# Changing a nanobody against a cupin domain-containing protein

The target was a cupin domain-containing protein from Bacillota, possibly a single domain of it: MPGESILTPIQRSVGVSAIKDSIYKEIEFRKETIMNEVIKAGEVFKLAELLPYQEGKIVNMDLAHNDKMKFVVMSFDAGTGLSEHAAPGEALVMALDGEAVIGYEGQEQVIHAGETFKFDKFGKHSVSATKQFKMALLLVLE

The starting binder was a nanobody (VHH): QVQLQESGGGLVQAGGSLRLSCAASGSDVEFSSMGWYRQAPGKQREFVAISLTFSTFYAGSVKGRFTISRDNAKNTVYLQMNSLEPEDTAVYYCNVDDPFNEYWGQGTQVTVSA

The predicted pose of the binder on its target:
């Protein structure tokens, strides 16, 4: 646990006394919003072009990140996927290229480029890319 | 479950160097960020350095002396600590995220003697 509040979710991950709140806010303060320098102000760009496919791999890139949220682009080569898991926040999966099968709470749906799927906090989800697939992920931690 | 194994801490004289390592296992997905925090006795845990895919960031107190690097093939992040000072004495914690979750190591002690 040392990275969570000594007690929670941050704690493992969440709430504390005023002193512990101060300590854990200092730690999380160190994770101020980080914007990836690959993104240039003042220019139009496509998220799908930021992260090429790599053979046999799932790769990802944080675009913006702090203690309250993550914004990530992910690139799945054909035949890759994320096994079922859960996250401690609500998430939007925004398909950018190709298609994949999303598993969510025991059901499966196909998502195509331009479509979006929401995972609730702690909702069990998976992503299977039979063919190449790219997505953006917005994870809201509060 | 993701497991983190930190190593490389120890006792070193001021002006010396150490290299910390943190190996992550138990996930098939590359970690989106990998970084280091530290906590000295009686003090708040503080940010040291973080590596994203194409960017690195450092606390002002270590900039120029510490270098973070990562080897994605080994799921390992390193902290090269040069020109160590007694004020760098702390437990150093590895912190890694995958796109969905955050993980912390148990810490490795670094002690810098005058």
């Amino acid at each position: 646990m040392p990275g969570e509040s000594i007690l929670t979710p941050i704690q493992r991950s969440v709430g504390v006394s005023a002193i512990k709140d101060s300590i854990y806010k200092e730690i999380e303060f160190r994770k101020e919003t980080i914007m990836n320098e690959v993104i240039k102000a003042g220019e139009v760009f496509k998220l799908a072009e930021l992260l090429p496919y790599q053979e046999g791999k799932i790769v990802n890139m944080d675009l913006a990140h702090n203690d309250k949220m993550k914004f990530v682009v992910m690139s799945f080569d054909a035949g890759t996927g994320l096994s079922e898991h859960a996250a401690p926040g609500e998430a939007l999966v925004m398909a950018l290229d190709g298609e994949a099968v999303i598993g969510y709470e025991g059901q499966e749906q196909v998502i195509h480029a331009g479509e979006t799927f929401k995972f609730d906090k702690f909702g069990k989800h998976s992503v299977s890319a039979t063919k190449q697939f790219k997505m953006a992920l917005l994870l809201v931690l509060e | 479950q993701v497991q983190l194994q930190e190593s490389g801490g120890g006792l070193v004289q001021a002006g010396g160097s150490l290299r910390l390592s943190c190996a992550a296992s138990g996930s098939d997905v590359e970690f989106s960020s990998m970084g280091w925090y530290r906590q000295a006795p009686g003090k708040q845990r503080e940010f040291v350095a973080i590596s994203l895919t194409f960017s690195t960031f450092y606390a002002g107190s270590v900039k120029g002396r510490f270098t973070i690097s990562r080897d994605n093939a080994k799921n390992t992040v390193y902290l090269q600590m040069n020109s160590l000072e007694p004020e760098d004495t702390a437990v150093y914690y590895c912190n890694v995220d995958d796109p969905f979750n955050e993980y912390w190591g148990q810490g490795t002690q670094v002690t810098v003697s005058a």

Residues are numbered sequentially along each chain, not by an antibody scheme. All structures and binding effects here were computed, and would have to be confirmed by experiment.

## The site

The target's strands offered a hydrophobic surface at V72, M74, L82 and L137, adjoining a pocket lined by H85 and H125. The site also included polar N60, charged K31, D62 and K70, and nonpolar I34 and M61.

The nanobody used all three binding loops. CDR1 lay by target N60, D62 and L82, CDR2 covered I34 and M61, and CDR3 reached the lysines and the pocket. Each mutant was made from, and compared with, the template: the best design up to that point.

## S32→R

Computed binding went down sharply when binder S32, in CDR1, became arginine. Serine had hydrogen-bonded to target D62. Arginine formed a salt bridge there and both packed against and hydrogen-bonded to target H65, but the nanobody shifted and its E102 lost a salt bridge to target K31. Accommodating the long side chain probably cost more than the new contacts returned.

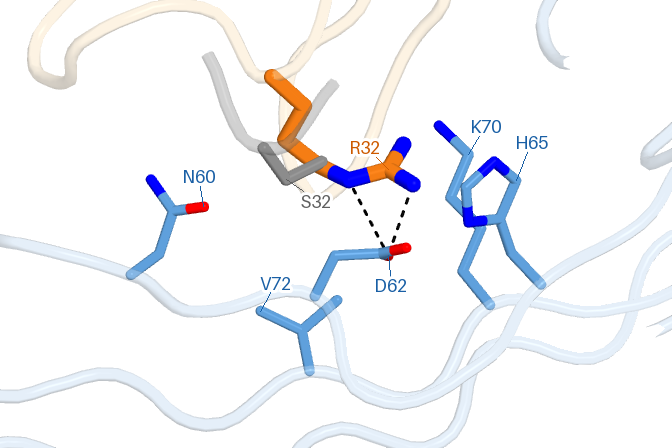
S32→R near target D62, H65 and K70, with the old side chain gray, the new one orange and target residues blue. Throughout, dashed lines are the polar contacts of just the one model drawn; only those that persist from model to model count as bonds in the text.

## T53→M

Methionine in place of binder T53, in CDR2, sent computed binding far down. Threonine had hydrogen-bonded to the backbone of target N60 while resting against M61. The mutant could not be placed reliably, perhaps because methionine is longer and has no hydroxyl to offer that backbone.

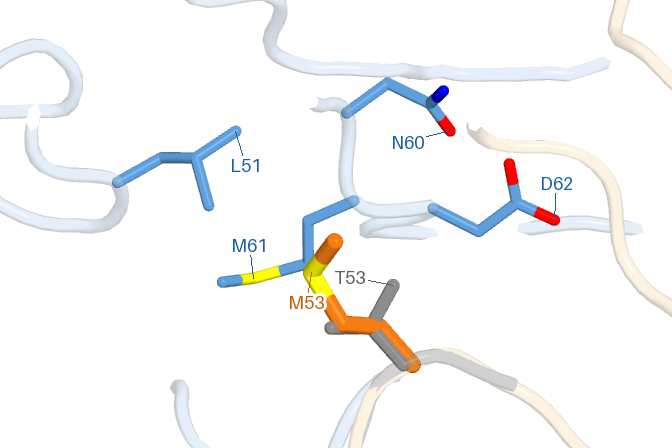
T53→M laid onto the template's pose, beside target N60, M61 and D62.

## F100→V

Changing binder F100, in CDR3, to valine brought a large drop in computed binding. The ring had sat among target L82, H85, A87, F119, H125 and L137. No dependable pose emerged with valine, which is hydrophobic but was probably too short to span this pocket.

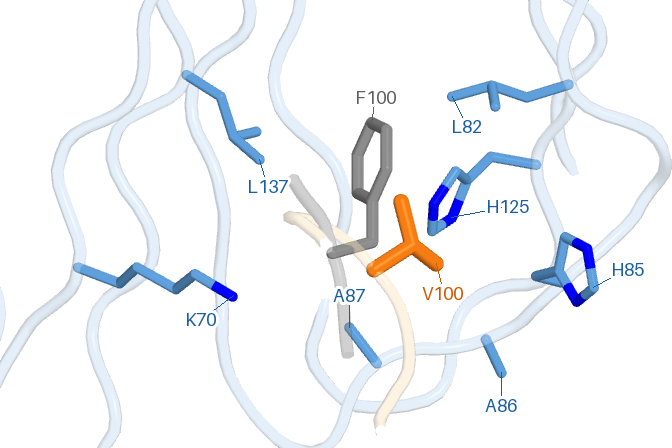
F100→V among target L82, H85, H125 and L137.

## F31→D

With aspartate replacing binder F31 in CDR1, computed binding went down steeply. Phenylalanine had only grazed target N60, and the mutant's placement was uncertain, so the contacts do not explain the loss. The ring may have supported the loop's own shape.

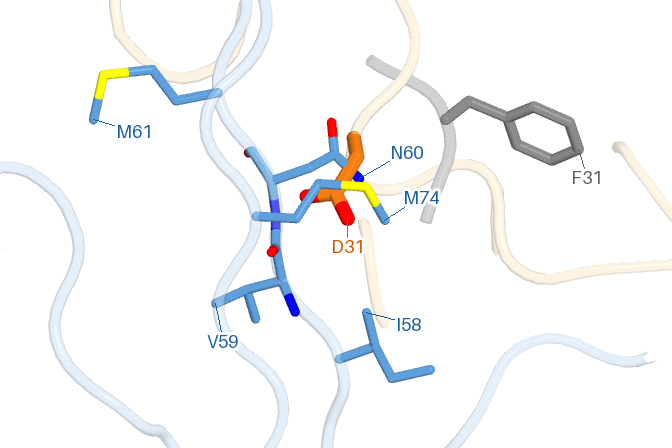
F31→D laid onto the template's pose, near target V59, N60 and M61.

## V29→A

Trimming binder V29, in CDR1, to alanine lowered computed binding. Valine had packed against target L82, whereas alanine touched I58. Binder E30 gained contact with target V59, but binder P99 and F100 lost theirs with target V72 and L82, respectively. Valine's bulk may therefore have helped seat the neighbouring CDR3.

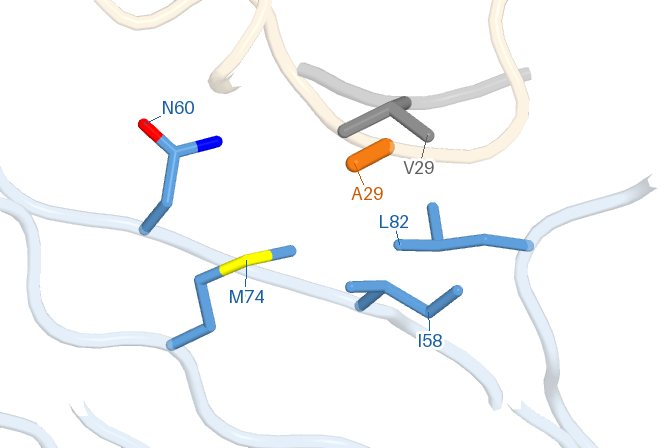
V29→A beside target I58, M74 and L82.

## T53→N

Computed binding fell a long way when binder T53 became asparagine. With no reliable pose, there was no sign that the amide could reproduce threonine's bond to the target N60 backbone or its packing on M61. Taken with the methionine result, this suggested that threonine's compact, branched shape mattered along with its polarity.

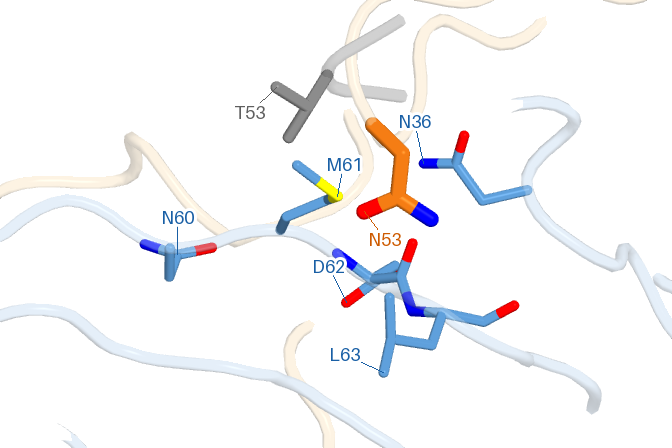
T53→N laid onto the template's pose, near target N36, N60 and M61.

## P99→A

Alanine at binder P99, in CDR3, drove computed binding sharply down. Proline had lain against target N60, V72 and M74 and made a backbone hydrogen bond to K70. Alanine kept only the V72 contact, the pose moved, and binder D98 also lost its backbone bond to target K70. Proline's ring likely supplied both a packing surface and a restraint on the loop.

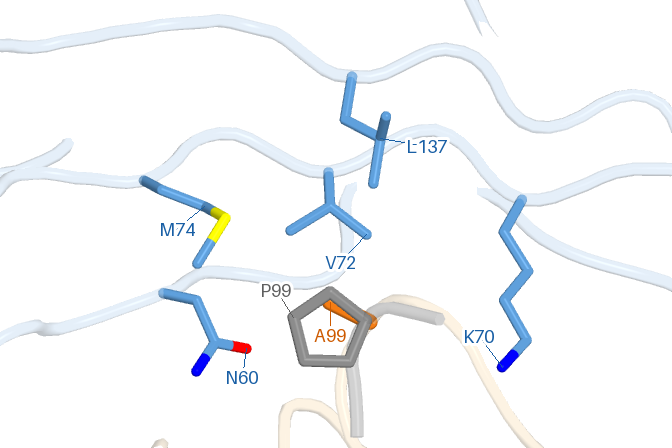
P99→A with target N60, K70, V72 and M74.

## F100→M

Swapping binder F100 for methionine also took computed binding far down. The mutant had no convincing position on the target. Methionine reaches further than valine, but its flexible chain apparently could not replace a flat ring against target H85, H125 and their hydrophobic neighbours.

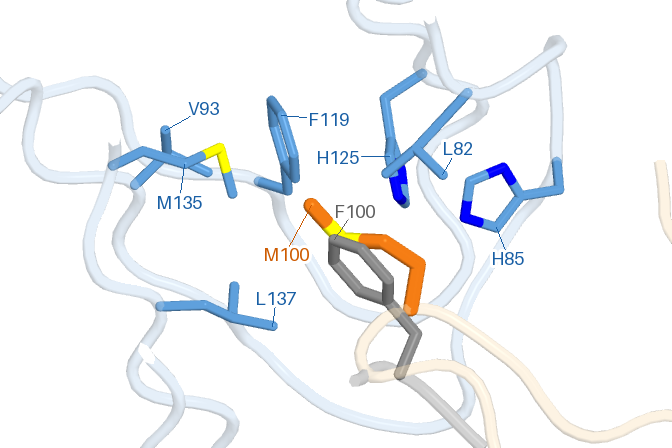
F100→M among target L82, H85, F119, H125 and L137.

## N101→S

A steep fall in computed binding followed the change of binder N101, in CDR3, to serine. Asparagine had hydrogen-bonded to the backbone of target A86. Serine may have been too short to do the same, although the mutant's pose was too uncertain to tell.

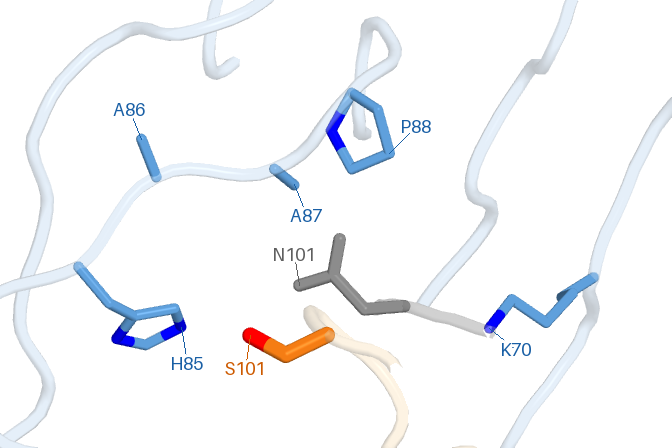
N101→S beside target H85, A86, A87 and P88.

## F100→E

Computed binding went up when binder F100 became glutamate, and this mutant became the template. Glutamate hydrogen-bonded to target H85 and H125, against which the ring had only packed, and kept contact with A87 and L137. The pose shifted, and binder D98 lost its backbone bond to target K70.

Histidines can donate hydrogen bonds to a carboxylate, and these bonds plausibly outweighed the lost packing. A pocket that holds an aromatic ring can still have polar groups available for bonding.

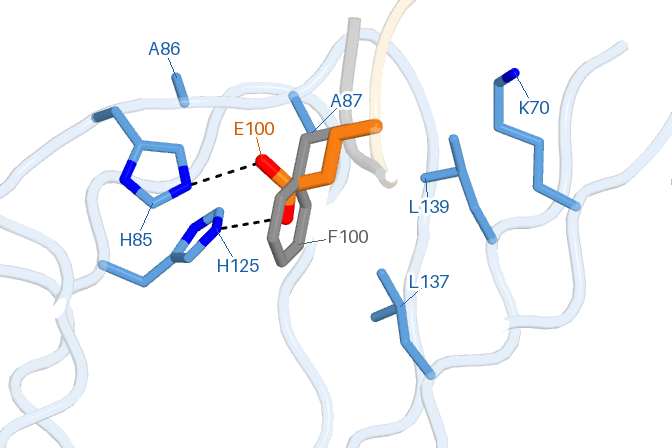
F100→E with target H85, A87, H125 and L137.

## E100→N

Replacing the binder's new E100 with asparagine sent computed binding down heavily. The mutant could not be positioned with confidence. Asparagine is shorter and neutral, so it probably lacked the reach or charge with which glutamate engaged target H85 and H125. The template kept E100.

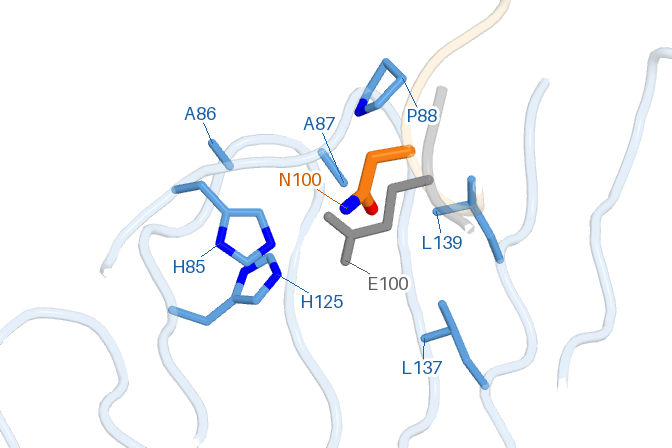
E100→N laid onto the template's pose, near target H85, A87 and H125.

## D97→Y

Tyrosine at binder D97, in CDR3, lowered computed binding greatly. In this template, aspartate formed salt bridges with target K31 and K70, while lying near the like-charged D62. Tyrosine instead hydrogen-bonded to target R30 and H65 and leaned on K70.

The nanobody moved, its D98 regained the backbone bond to target K70, and its E102 switched from target K31 to R30. Binder Y37 and N95 lost hold of K31 too. Giving up the network around that lysine was a likely cause of the drop.

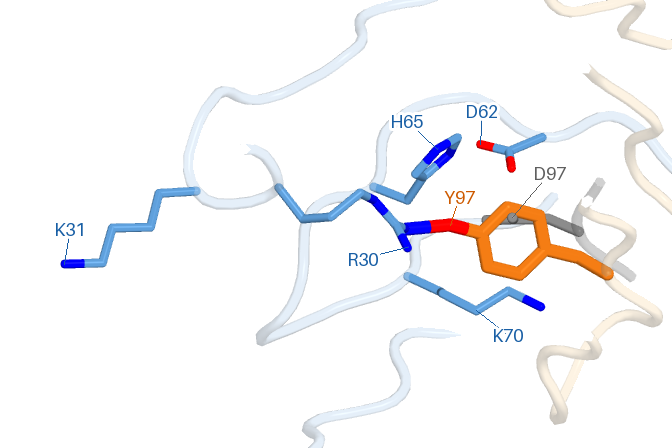
D97→Y among target R30, K31, H65 and K70.

## F57→M

Changing binder F57, in CDR2, to methionine raised computed binding, and M57 joined E100 in the template. Phenylalanine had rested on target I34, N36 and E37. Methionine lay against M35 and E37 of the same loop, while binder F54 gained contact with target L51. A flexible chain may have followed this loop more easily and let CDR2 settle.

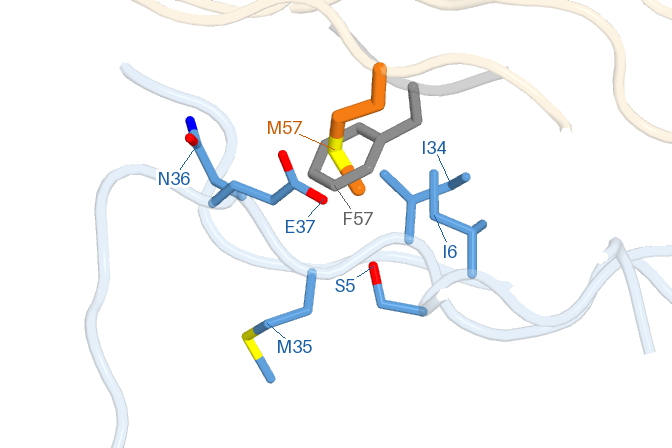
F57→M beside target I34, M35, N36 and E37.

## P99→L

Computed binding went far down with leucine at binder P99. Leucine kept proline's contacts with target N60 and M74 but exchanged V72 for L82. In the altered pose, binder E100 picked up target L137, while binder Y37 left target F29 and binder L52 left target I34 and D62. Both a smaller and a larger side chain had now fared poorly, pointing to proline's particular geometry.

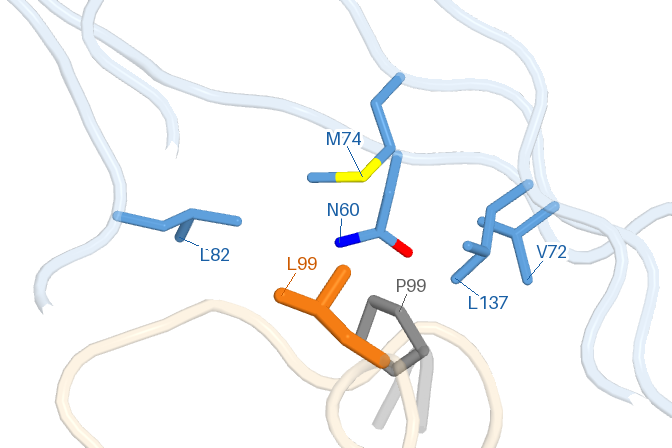
P99→L with target N60, V72, M74 and L82.

## D97→W

Tryptophan at binder D97 left computed binding about level, and the template stayed as it was. Packing on target H65 and K70 replaced aspartate's salt bridges. Binder S32 and the D98 backbone gained hydrogen bonds to target K70, and binder E100 touched target L137, though binder P99 lost target V72.

The gains and losses seemed to cancel. Unlike tyrosine, tryptophan spared the binder's other contacts with target K31, which may explain why these aromatic residues fared so differently.

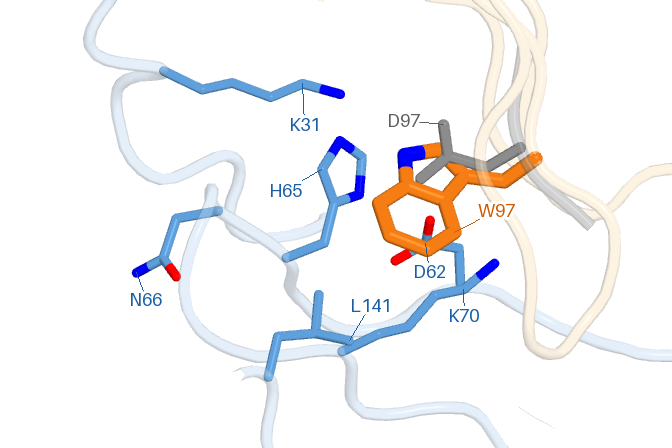
D97→W among target K31, D62, H65 and K70.

## F31→Y

Turning binder F31 into tyrosine brought computed binding down. Where phenylalanine had brushed target N60, tyrosine hydrogen-bonded to Q54 and packed on V59. Binder S33, D97 and the D98 backbone gained bonds to target D62, H65 and K70, respectively, but binder E30 lost its backbone bond to target N60. The added contacts do not account for a decline; as with aspartate here, a disturbed CDR1 is one possible reason.

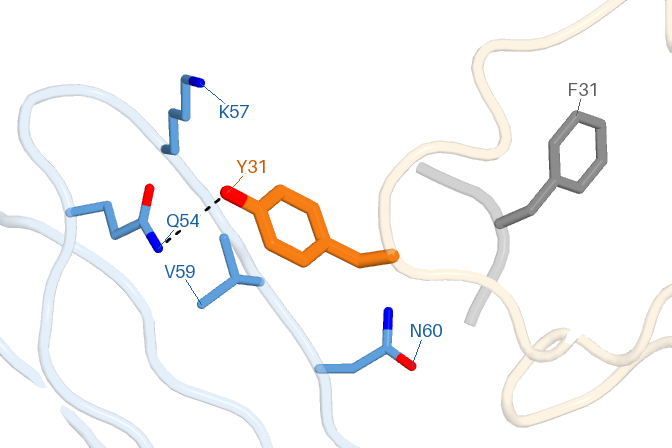
F31→Y near target Q54, V59 and N60, with the old binder laid onto the new pose.

## D97→E

Lengthening binder D97 to glutamate moved computed binding up, and the change was kept. Glutamate preserved the salt bridges to target K31 and K70 and added a hydrogen bond and packing with H65, though it remained near the negative D62. Binder D98 recovered its backbone bond to target K70, while binder L52 lost contact with target I34. The extra methylene apparently brought the histidine within reach without sacrificing either lysine.

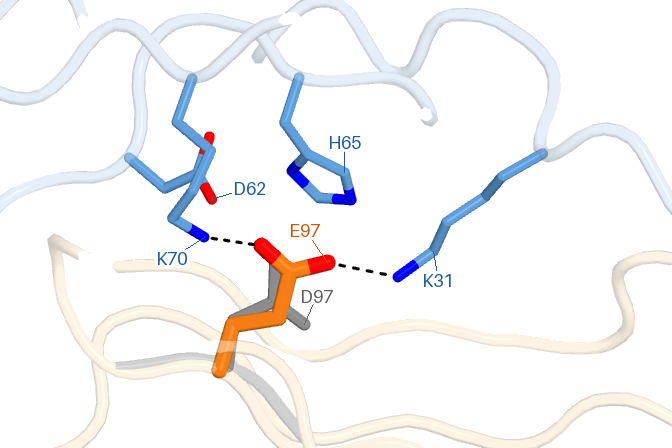
D97→E among target K31, D62, H65 and K70.

## F57→M, D97→E and F100→E together

The best design carried these three changes, and its computed binding was far above that of the starting nanobody: QVQLQESGGGLVQAGGSLRLSCAASGSDVEFSSMGWYRQAPGKQREFVAISLTFSTMYAGSVKGRFTISRDNAKNTVYLQMNSLEPEDTAVYYCNVEDPENEYWGQGTQVTVSA

Its interface was predicted with confidence and extended into the binder's framework, where Y37, R45 and W104 packed on target F29, and F47 on target I34.

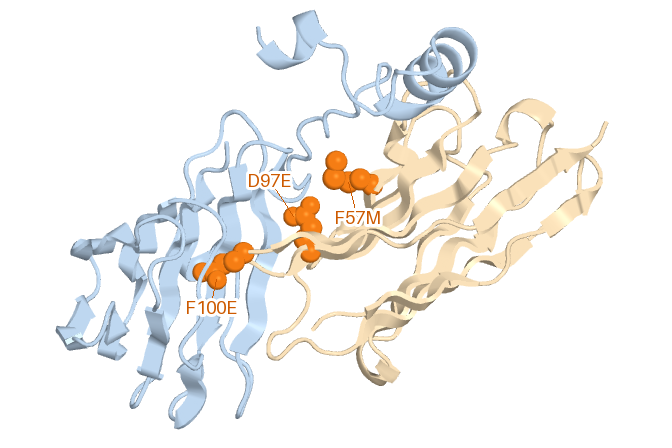
The final complex, with the target pale blue, the binder pale orange and the changed side chains M57, E97 and E100 as orange spheres.

## What this target wants from a binder

The predictions favored acidic side chains of the appropriate length in CDR3: glutamate at binder position 100 for target H85 and H125, and glutamate at 97 for target K31, K70 and H65. Binder N95 and E102 completed the network around target K31. Between the glutamates at 97 and 100, proline at 99 suited the target's V72 and M74 surface, and just beyond them asparagine was preferred to serine at 101.

In the binder's CDR2, the predictions favored threonine at 53, bonded to the target N60 backbone, and flexible, nonpolar methionine at 57, along the target loop from I34 to E37. In CDR1 they favored keeping valine at 29, phenylalanine at 31 and the small serine at 32.

The changes to avoid, by these predictions, were aliphatic side chains or a short amide at 100, tyrosine at 97, and the tested replacements of P99 and T53. New local contacts often came with lower computed binding when existing ones were lost elsewhere, so each change is best judged across the whole interface.